A tryptophan stands out from a helix on this target, a protein of the IPExxxVDY family from a Bacteroidales bacterium, and a 63-residue minibinder is modelled against it. Every structure here is computed, as is every verdict on whether a mutation strengthens binding, weakens it or leaves it alone.

The target's sequence: MSSINLIHLKQRKSHKLEGTHELPFALIAISCSESLLKTVWNINNKLNINLKEFETSIQLKENPNVFFPVFSDHSTSDVVFYNLIPNKSSNNLLVKELPRIDFIFELSGEIKKTEIVSIIKELKQIQGIVAAIEIEADRIKRKSAFIQL

The starting binder's sequence: MELTERQERLLKVVADLRKRYGKEYPQFENLYVLLKAAIASGKEDDLDVMEELMEELIEEVER

Predicted structure:
Amino acid sequence: MSSINLIHLKQRKSHKLEGTHELPFALIAISCSESLLKTVWNINNKLNINLKEFETSIQLKENPNVFFPVFSDHSTSDVVFYNLIPNKSSNNLLVKELPRIDFIFELSGEIKKTEIVSIIKELKQIQGIVAAIEIEADRIKRKSAFIQL
Amino acid sequence: MELTERQERLLKVVADLRKRYGKEYPQFENLYVLLKAAIASGKEDDLDVMEELMEELIEEVER
């Protein structure tokens, strides 16, 4: 009885504080022929959001001189937060499981599956975006980097 | 950090466009914010992109 309750309580606290068991975000892998800034510009206009460079970057633990810039919009929507991160920096990959992906688009907060499907459809209409597909964050080793955004 | 002559010129032009058109065309605010990111990157290729986007937006507004 008590060990089961403790495990359940730890999962709830960890999920609320860090989201380690059930992740509160969706990741969309984007293959794109355009530069980072042009991709940010095109996404902003297509989705009517305002991605801008965030004050903090994602730093690699195994190579602490490597940083991945984050472009964020946490203010256009009260319930959905948007982040765009390049998958490649200084010959390093943010998500090593997806070496051909150029950008990771993260949606966090209160987002529904129907909204994710709609966003993917809109992303596919952007010039230069060759592919956009949702990925399961649980299958990615560096998923904790996206929880902290 | 000191801006290059190119960076200063672009920033002034985009700031003027933002002031003149920003209320009707919010894309000029986005252009201004992205130009600051391009300047921070220090890459000439990023400034080339920003000039291209600026020219495209001006053409759209003047059409």

That tryptophan is the target's W41, which shares its helix with L37, K38, V40, N44 and N45. Nearby are F71, on a strand, and the loop residues N50, K52 and E53. The binder meets this surface with its second and third helices. Each variant is built from the running best, initially the starting design, and compared with it.

What happens with L31->F and D46->F? The binder's L31, in helix 2, rests against the target's W41, and D46, in helix 3, against its L37. The modelled interface deteriorates sharply, and the binder has no reliable placement. The rings may be too bulky, though either could be responsible.

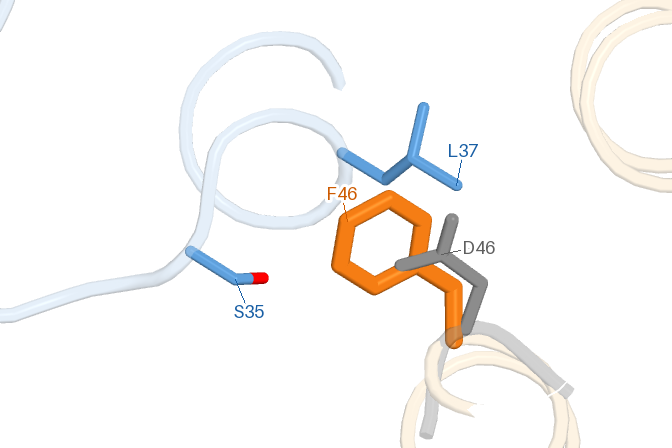
D46->F near the target's S35 and L37, overlaid on the earlier pose, with the old side chain gray, the new one orange and target residues blue. Throughout, dashed lines are the polar contacts of just the one model drawn; the discussion ignores those that don't recur across predictions.

How about A37->K with L57->V? The binder's A37, in helix 2, touches the target's F71, while L57, in helix 3, touches W41. This pair brings a large deterioration, leaving no trustworthy pose. Lysine puts length and charge beside an aromatic ring and valine shortens the reach toward the tryptophan, so both are plausible causes.

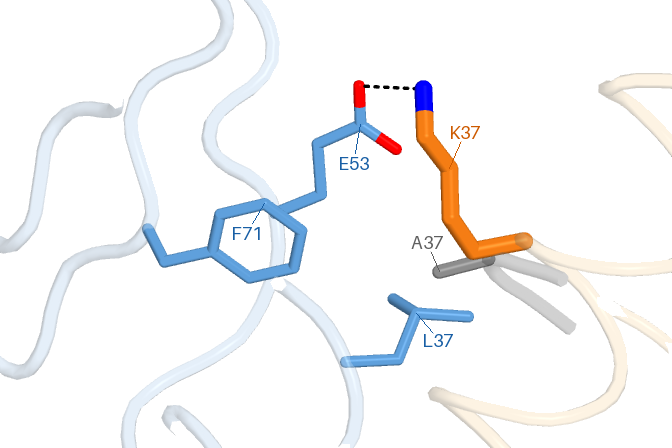
A37->K with the target's L37, E53 and F71.

What do D46->K, V49->L and L53->M do to helix 3? The original residues lie against the target's L37, K38 and W41, respectively. Again the modelled interface is far worse, with no dependable contacts to read. A new positive charge could be unwelcome near the target's K38, but the two hydrophobic swaps may matter as much.

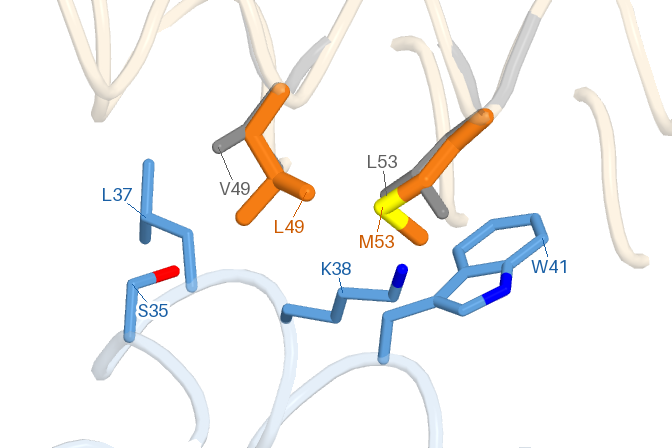
V49->L and L53->M, overlaid on the earlier pose, near the target's L37, K38 and W41.

How does helix 2 respond to Q27->I, L31->M and A37->M? Q27 only grazes the target's W41 and N45, L31 sits on W41, and A37 meets F71. The interface deteriorates badly and the model cannot settle on a pose. All the new side chains are hydrophobic, which suggests that greasiness alone is not enough here.

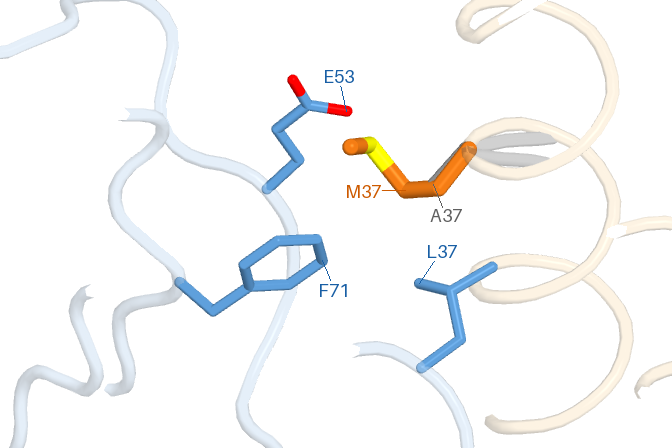
A37->M, overlaid on the earlier pose, beside the target's L37, E53 and F71.

What comes of A37->R together with M50->I? A37 contacts the target's F71, and M50, in helix 3, just brushes its L37. The modelled interface deteriorates. R37 forms a salt bridge with the target's E53 and lies against L37 and P69, while I50 remains a marginal contact. However, position 37 no longer touches F71, and the binder's N30 loses its packing and hydrogen bond with the target's N44. The new salt bridge apparently does not make up for these losses.

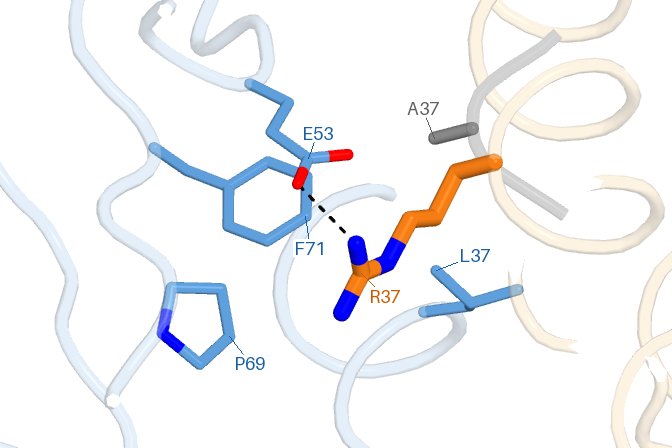
A37->R among the target's L37, E53, P69 and F71.

Does D16->E make a difference? D16 sits in helix 1 and has no persistent contact with the target. The modelled interface is essentially unchanged. Glutamate keeps the charge and also stays clear of the target, which probably explains the tie. The starting design remains the running best.

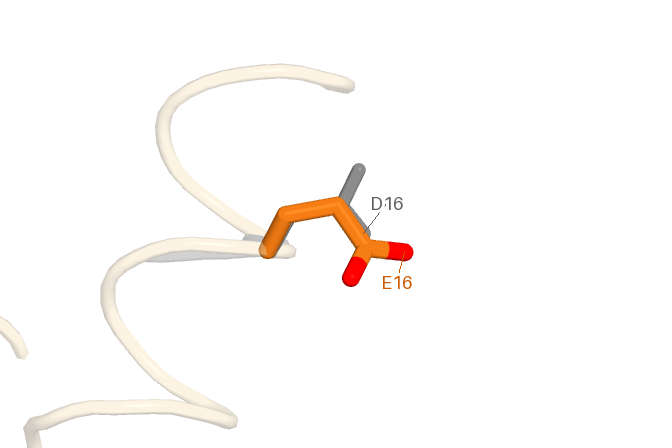
D16->E, with no target residue near enough to draw.

And N30->Q? The binder's N30, in helix 2, nestles against the target's W41 and N44 and hydrogen-bonds to N44 and N50. The modelled interface improves greatly, and this variant becomes the running best. Q30 keeps the packing and the bond to N44 but gives up the one to N50, while the binder's Q27 now settles onto W41. An extra methylene may let the amide reach N44 with the helix better seated against the tryptophan.

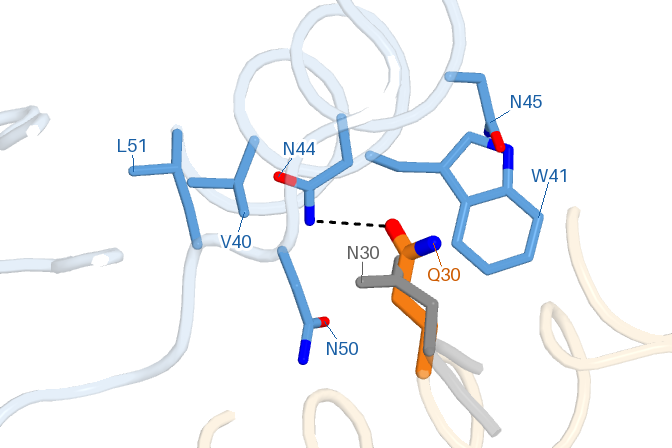
N30->Q with target residues including W41, N44, N45 and N50.

What if Q30->N is combined with L31->I and M50->S? Q30 engages the target's W41 and N44, L31 leans on W41, and M50 skims L37. A steep deterioration follows, with no credible pose. Undoing the glutamine presumably costs something, but the starting design held a pose with asparagine, so the other mutations probably contribute.

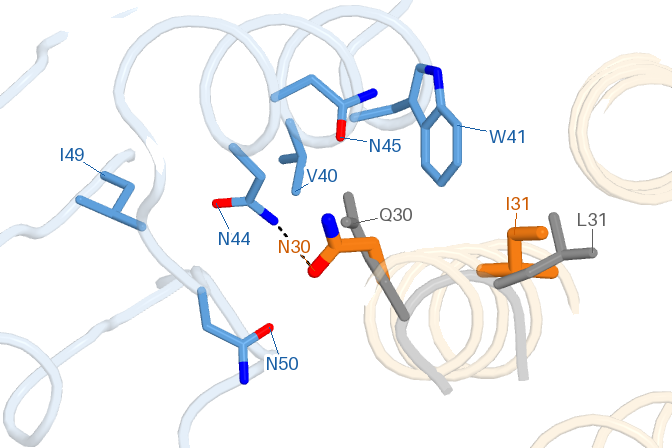
Q30->N and L31->I near the target's V40, W41, N44 and N45.

How does Q30->N fare alongside L34->G? Q30 hydrogen-bonds to the target's N44, and L34, in helix 2, lies against V40, W41 and F71 in the running best. The modelled interface deteriorates severely, and the binder's position becomes uncertain. Glycine removes a hydrophobic side chain and tends to loosen helices, which could compound the loss of Q30.

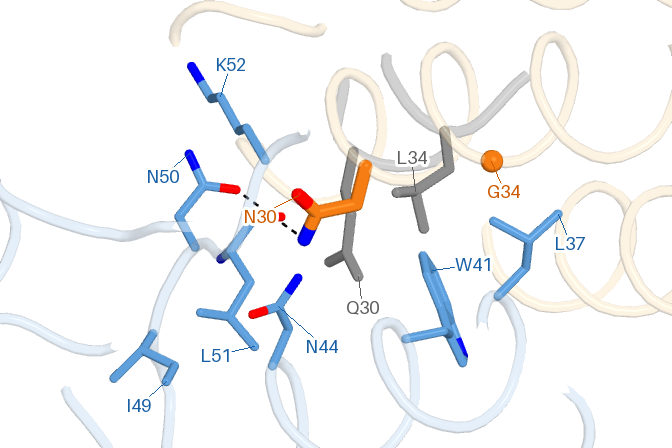
Q30->N and L34->G with target residues including L37, W41 and N44.

What about L34->D, A37->I and L53->F? L34 covers the target's V40, W41 and F71, A37 now touches E53 as well as F71, and L53 meets both K38 and W41. The result is a far poorer interface with no convincing pose. Burying an aspartate among hydrophobic residues is usually costly, and either larger side chain could add crowding.

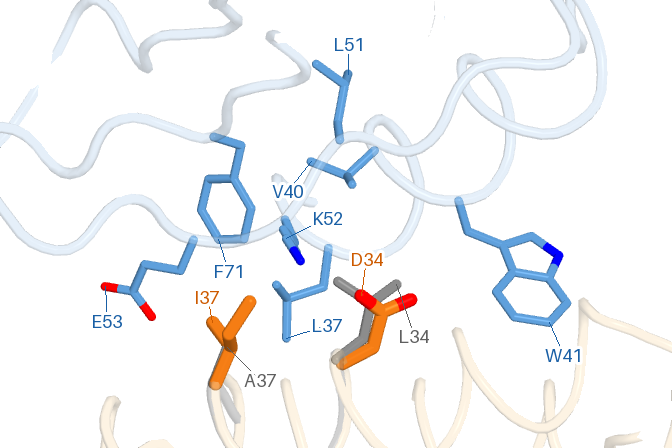
L34->D and A37->I, overlaid on the earlier pose, near the target's V40, W41, E53 and F71.

What does L53->F do alone? The leucine lies against the target's K38 and W41. Even by itself, this mutation makes the modelled interface deteriorate drastically, and no reliable pose emerges. Phenylalanine is also hydrophobic, so shape is the likely problem: the space may suit a leucine but not a broad, rigid ring. This mutation could be enough to explain the previous variant too.

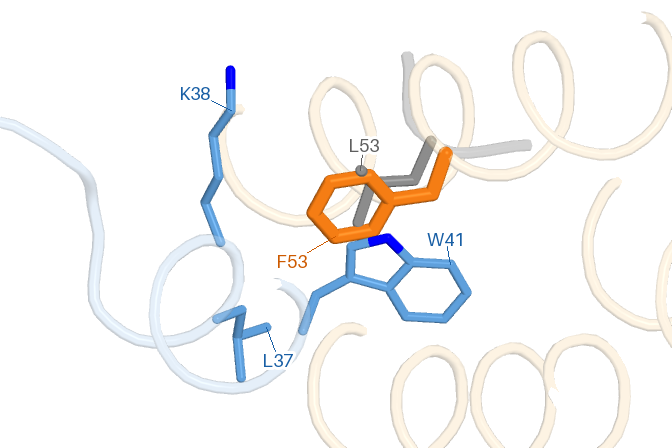
L53->F beside the target's L37, K38 and W41.

Where do Q30->D, D46->E and L53->Y lead? Q30 contacts the target's W41 and N44, D46 its L37, and L53 its K38 and W41. The interface deteriorates heavily, without a pose worth interpreting. Tyrosine may repeat the trouble with a ring at 53, and aspartate puts a shorter, charged group beside the tryptophan, but their effects cannot be separated.

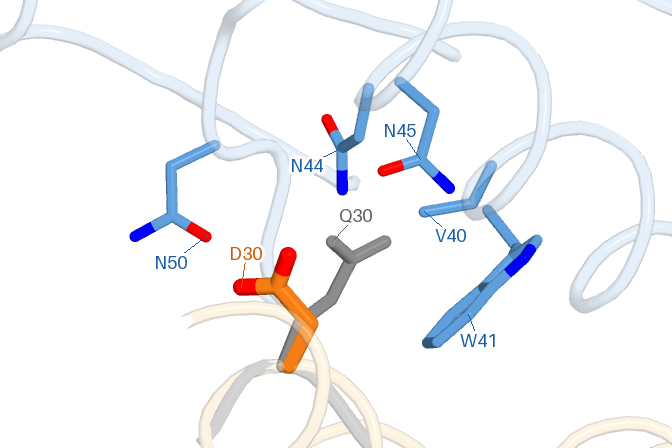
Q30->D, overlaid on the earlier pose, near the target's W41, N44, N45 and N50.

How do Q27->Y and L53->W turn out? Both original residues touch the target's W41, and L53 also reaches K38. Here too the modelled interface is much worse and the placement unreliable. Every aromatic tried at 53 accompanies a large deterioration, consistent with limited room, although Y27 may share the blame.

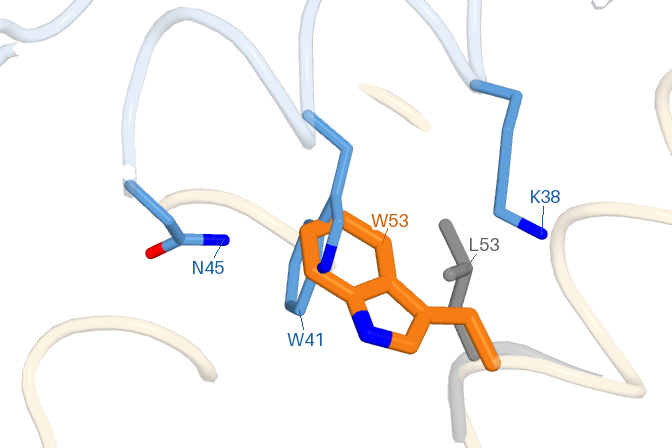
L53->W, overlaid on the earlier pose, with the target's K38, W41 and N45.

What is the effect of E52->V? The binder's E52, in helix 3, forms a salt bridge with the target's K38. The modelled interface deteriorates. Valine makes no lasting contact with the target, and since it is the only mutation, the lost charge pairing is the likely cause.

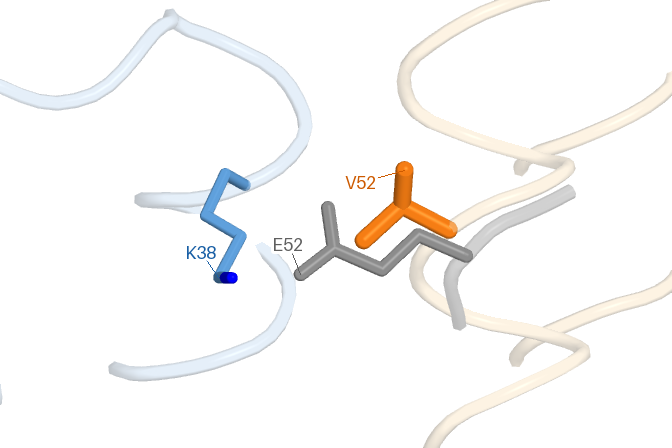
E52->V opposite the target's K38.

What happens with L34->S? The leucine spans the target's V40, W41 and F71. This single mutation causes a large deterioration, and the model no longer places the binder with confidence. A small, polar serine probably leaves that hydrophobic patch uncovered, a reading that also fits the variants with glycine and aspartate here.

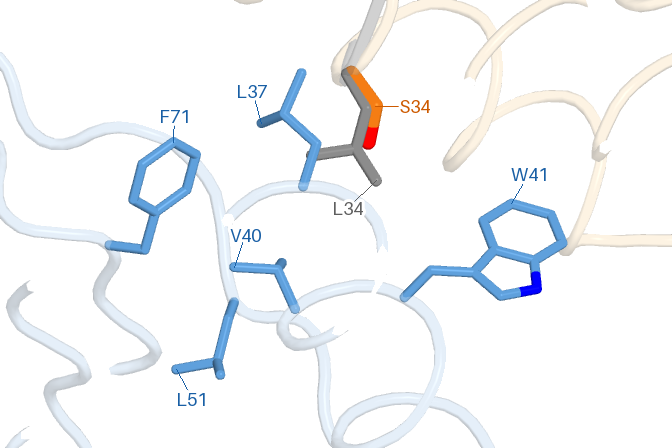
L34->S, overlaid on the earlier pose, among the target's L37, V40, W41 and F71.

How do Q30->W, L31->I and L34->I work together? All three original residues touch the target's W41, with Q30 also bonding to N44 and L34 reaching V40 and F71. The modelled interface deteriorates dramatically, leaving no dependable pose. Tryptophan replaces the amide with bulk, and isoleucine branches closer to the backbone than leucine, so any of them might spoil the fit.

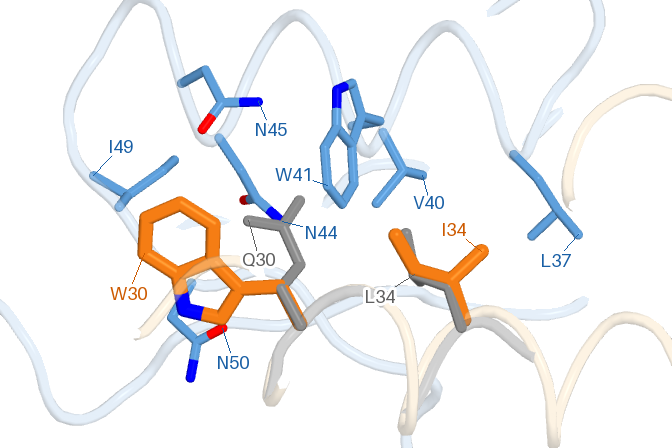
Q30->W and L34->I, overlaid on the earlier pose, near the target's V40, W41 and N44.

What follows from L34->W, D46->V and V49->H? L34 sits on the target's V40, W41 and F71, D46 on L37, and V49 on K38. The interface again deteriorates by a wide margin, and the pose is unresolved. Tryptophan may overfill the space that serine would leave empty, though the helix 3 mutations cloud that inference.

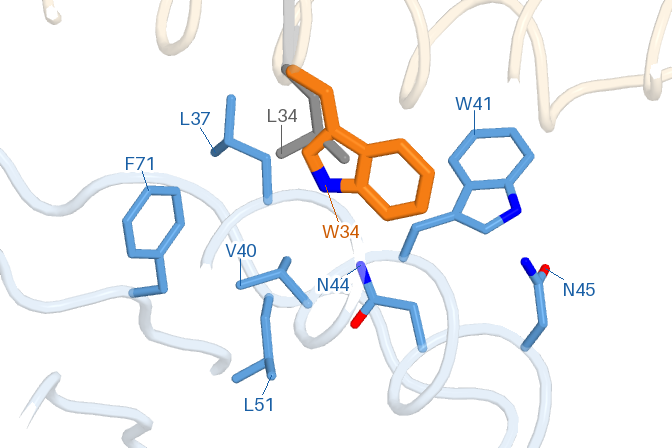
L34->W, overlaid on the earlier pose, with target residues including V40, W41 and F71.

Do A40->S and I58->M matter? Neither A40, in helix 2, nor I58, in helix 3, keeps up a contact with the target. The modelled interface improves, making this the new running best. The new side chains also stay off the target, yet the binder's Q27 and Q30 gain hydrogen bonds to the target's N45, and M50 now rests on L37. The helices may have shifted subtly, but the contacts do not reveal how, or which mutation is responsible.

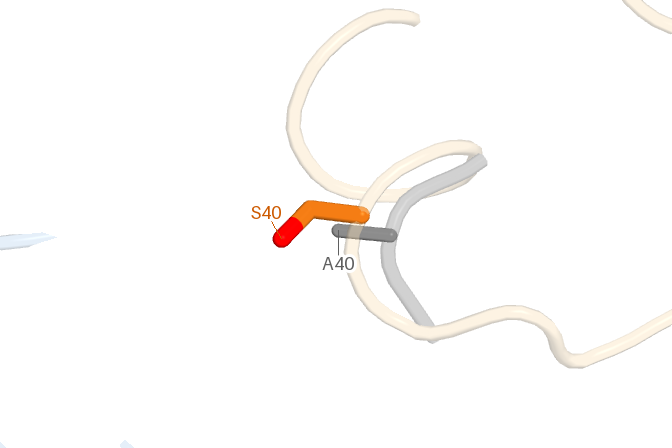
A40->S, with no target residue within drawing range.

What do R20->K, V33->N and M50->V bring? R20, in helix 1, has no regular target contact, V33, in helix 2, lies against the target's K52, and M50 touches its L37. The modelled interface improves, and these mutations are carried forward. K20 stays off the target and N33 still meets K52. V50 lets go of the target's L37, while the binder's L34 and V49 take up contact with it. A smaller residue at 50 may let them move closer, and asparagine may suit a lysine neighbor, but no mutation can be credited individually.

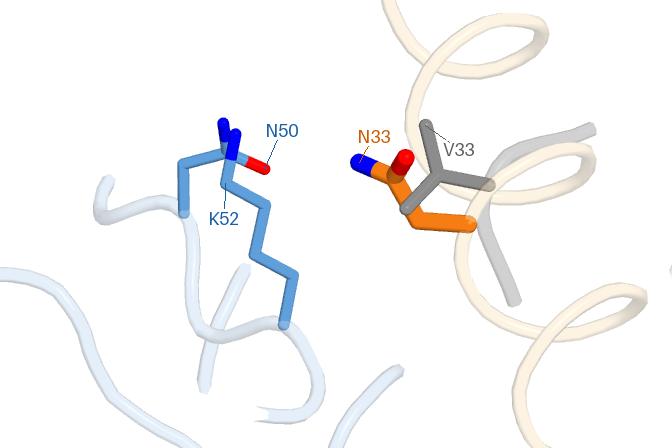
V33->N near the target's N50 and K52.

That variant is the best overall, carrying R20->K, N30->Q, V33->N, A40->S, M50->V and I58->M. Its interface is predicted with confidence and is far better than that of the starting design.

The final binder's sequence: MELTERQERLLKVVADLRKKYGKEYPQFEQLYNLLKAAISSGKEDDLDVVEELMEELMEEVER

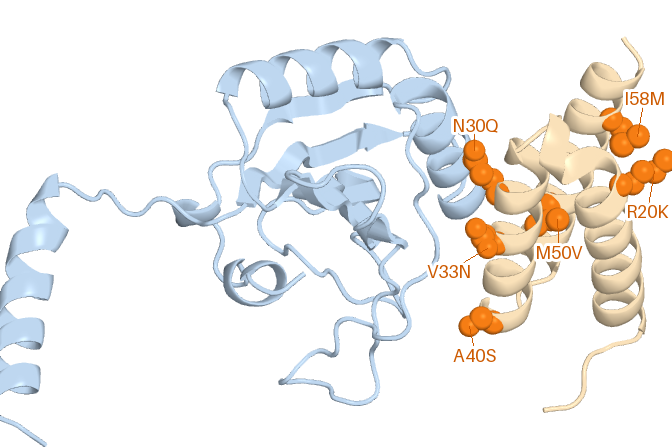
The whole final complex, with the target pale blue, the binder pale orange and side chains that differ from the start as orange spheres.

For this target, the predictions favor leucines around W41, supplied by binder positions 31, 34 and 53. The evidence is firmest at 34 and 53, where serine and phenylalanine, respectively, each undo the modelled interface alone. Beside them, glutamines at 27 and 30 pack on W41 and hydrogen-bond to the target's N45, with Q30 also bonding to N44. Glutamine in place of asparagine at 30 is the clearest single gain, and an acidic residue at binder position 52 is favored opposite the target's K38.

The binder's A37 against the target's E53 and F71, D46 against L37, V49 against L37 and K38, and N33 against K52 complete the interface, although these positions were only changed in combination. The predictions argue against rings at binder position 53, small or polar residues at 34 and loss of the charge at 52, and, more tentatively, against anything larger than alanine at 37.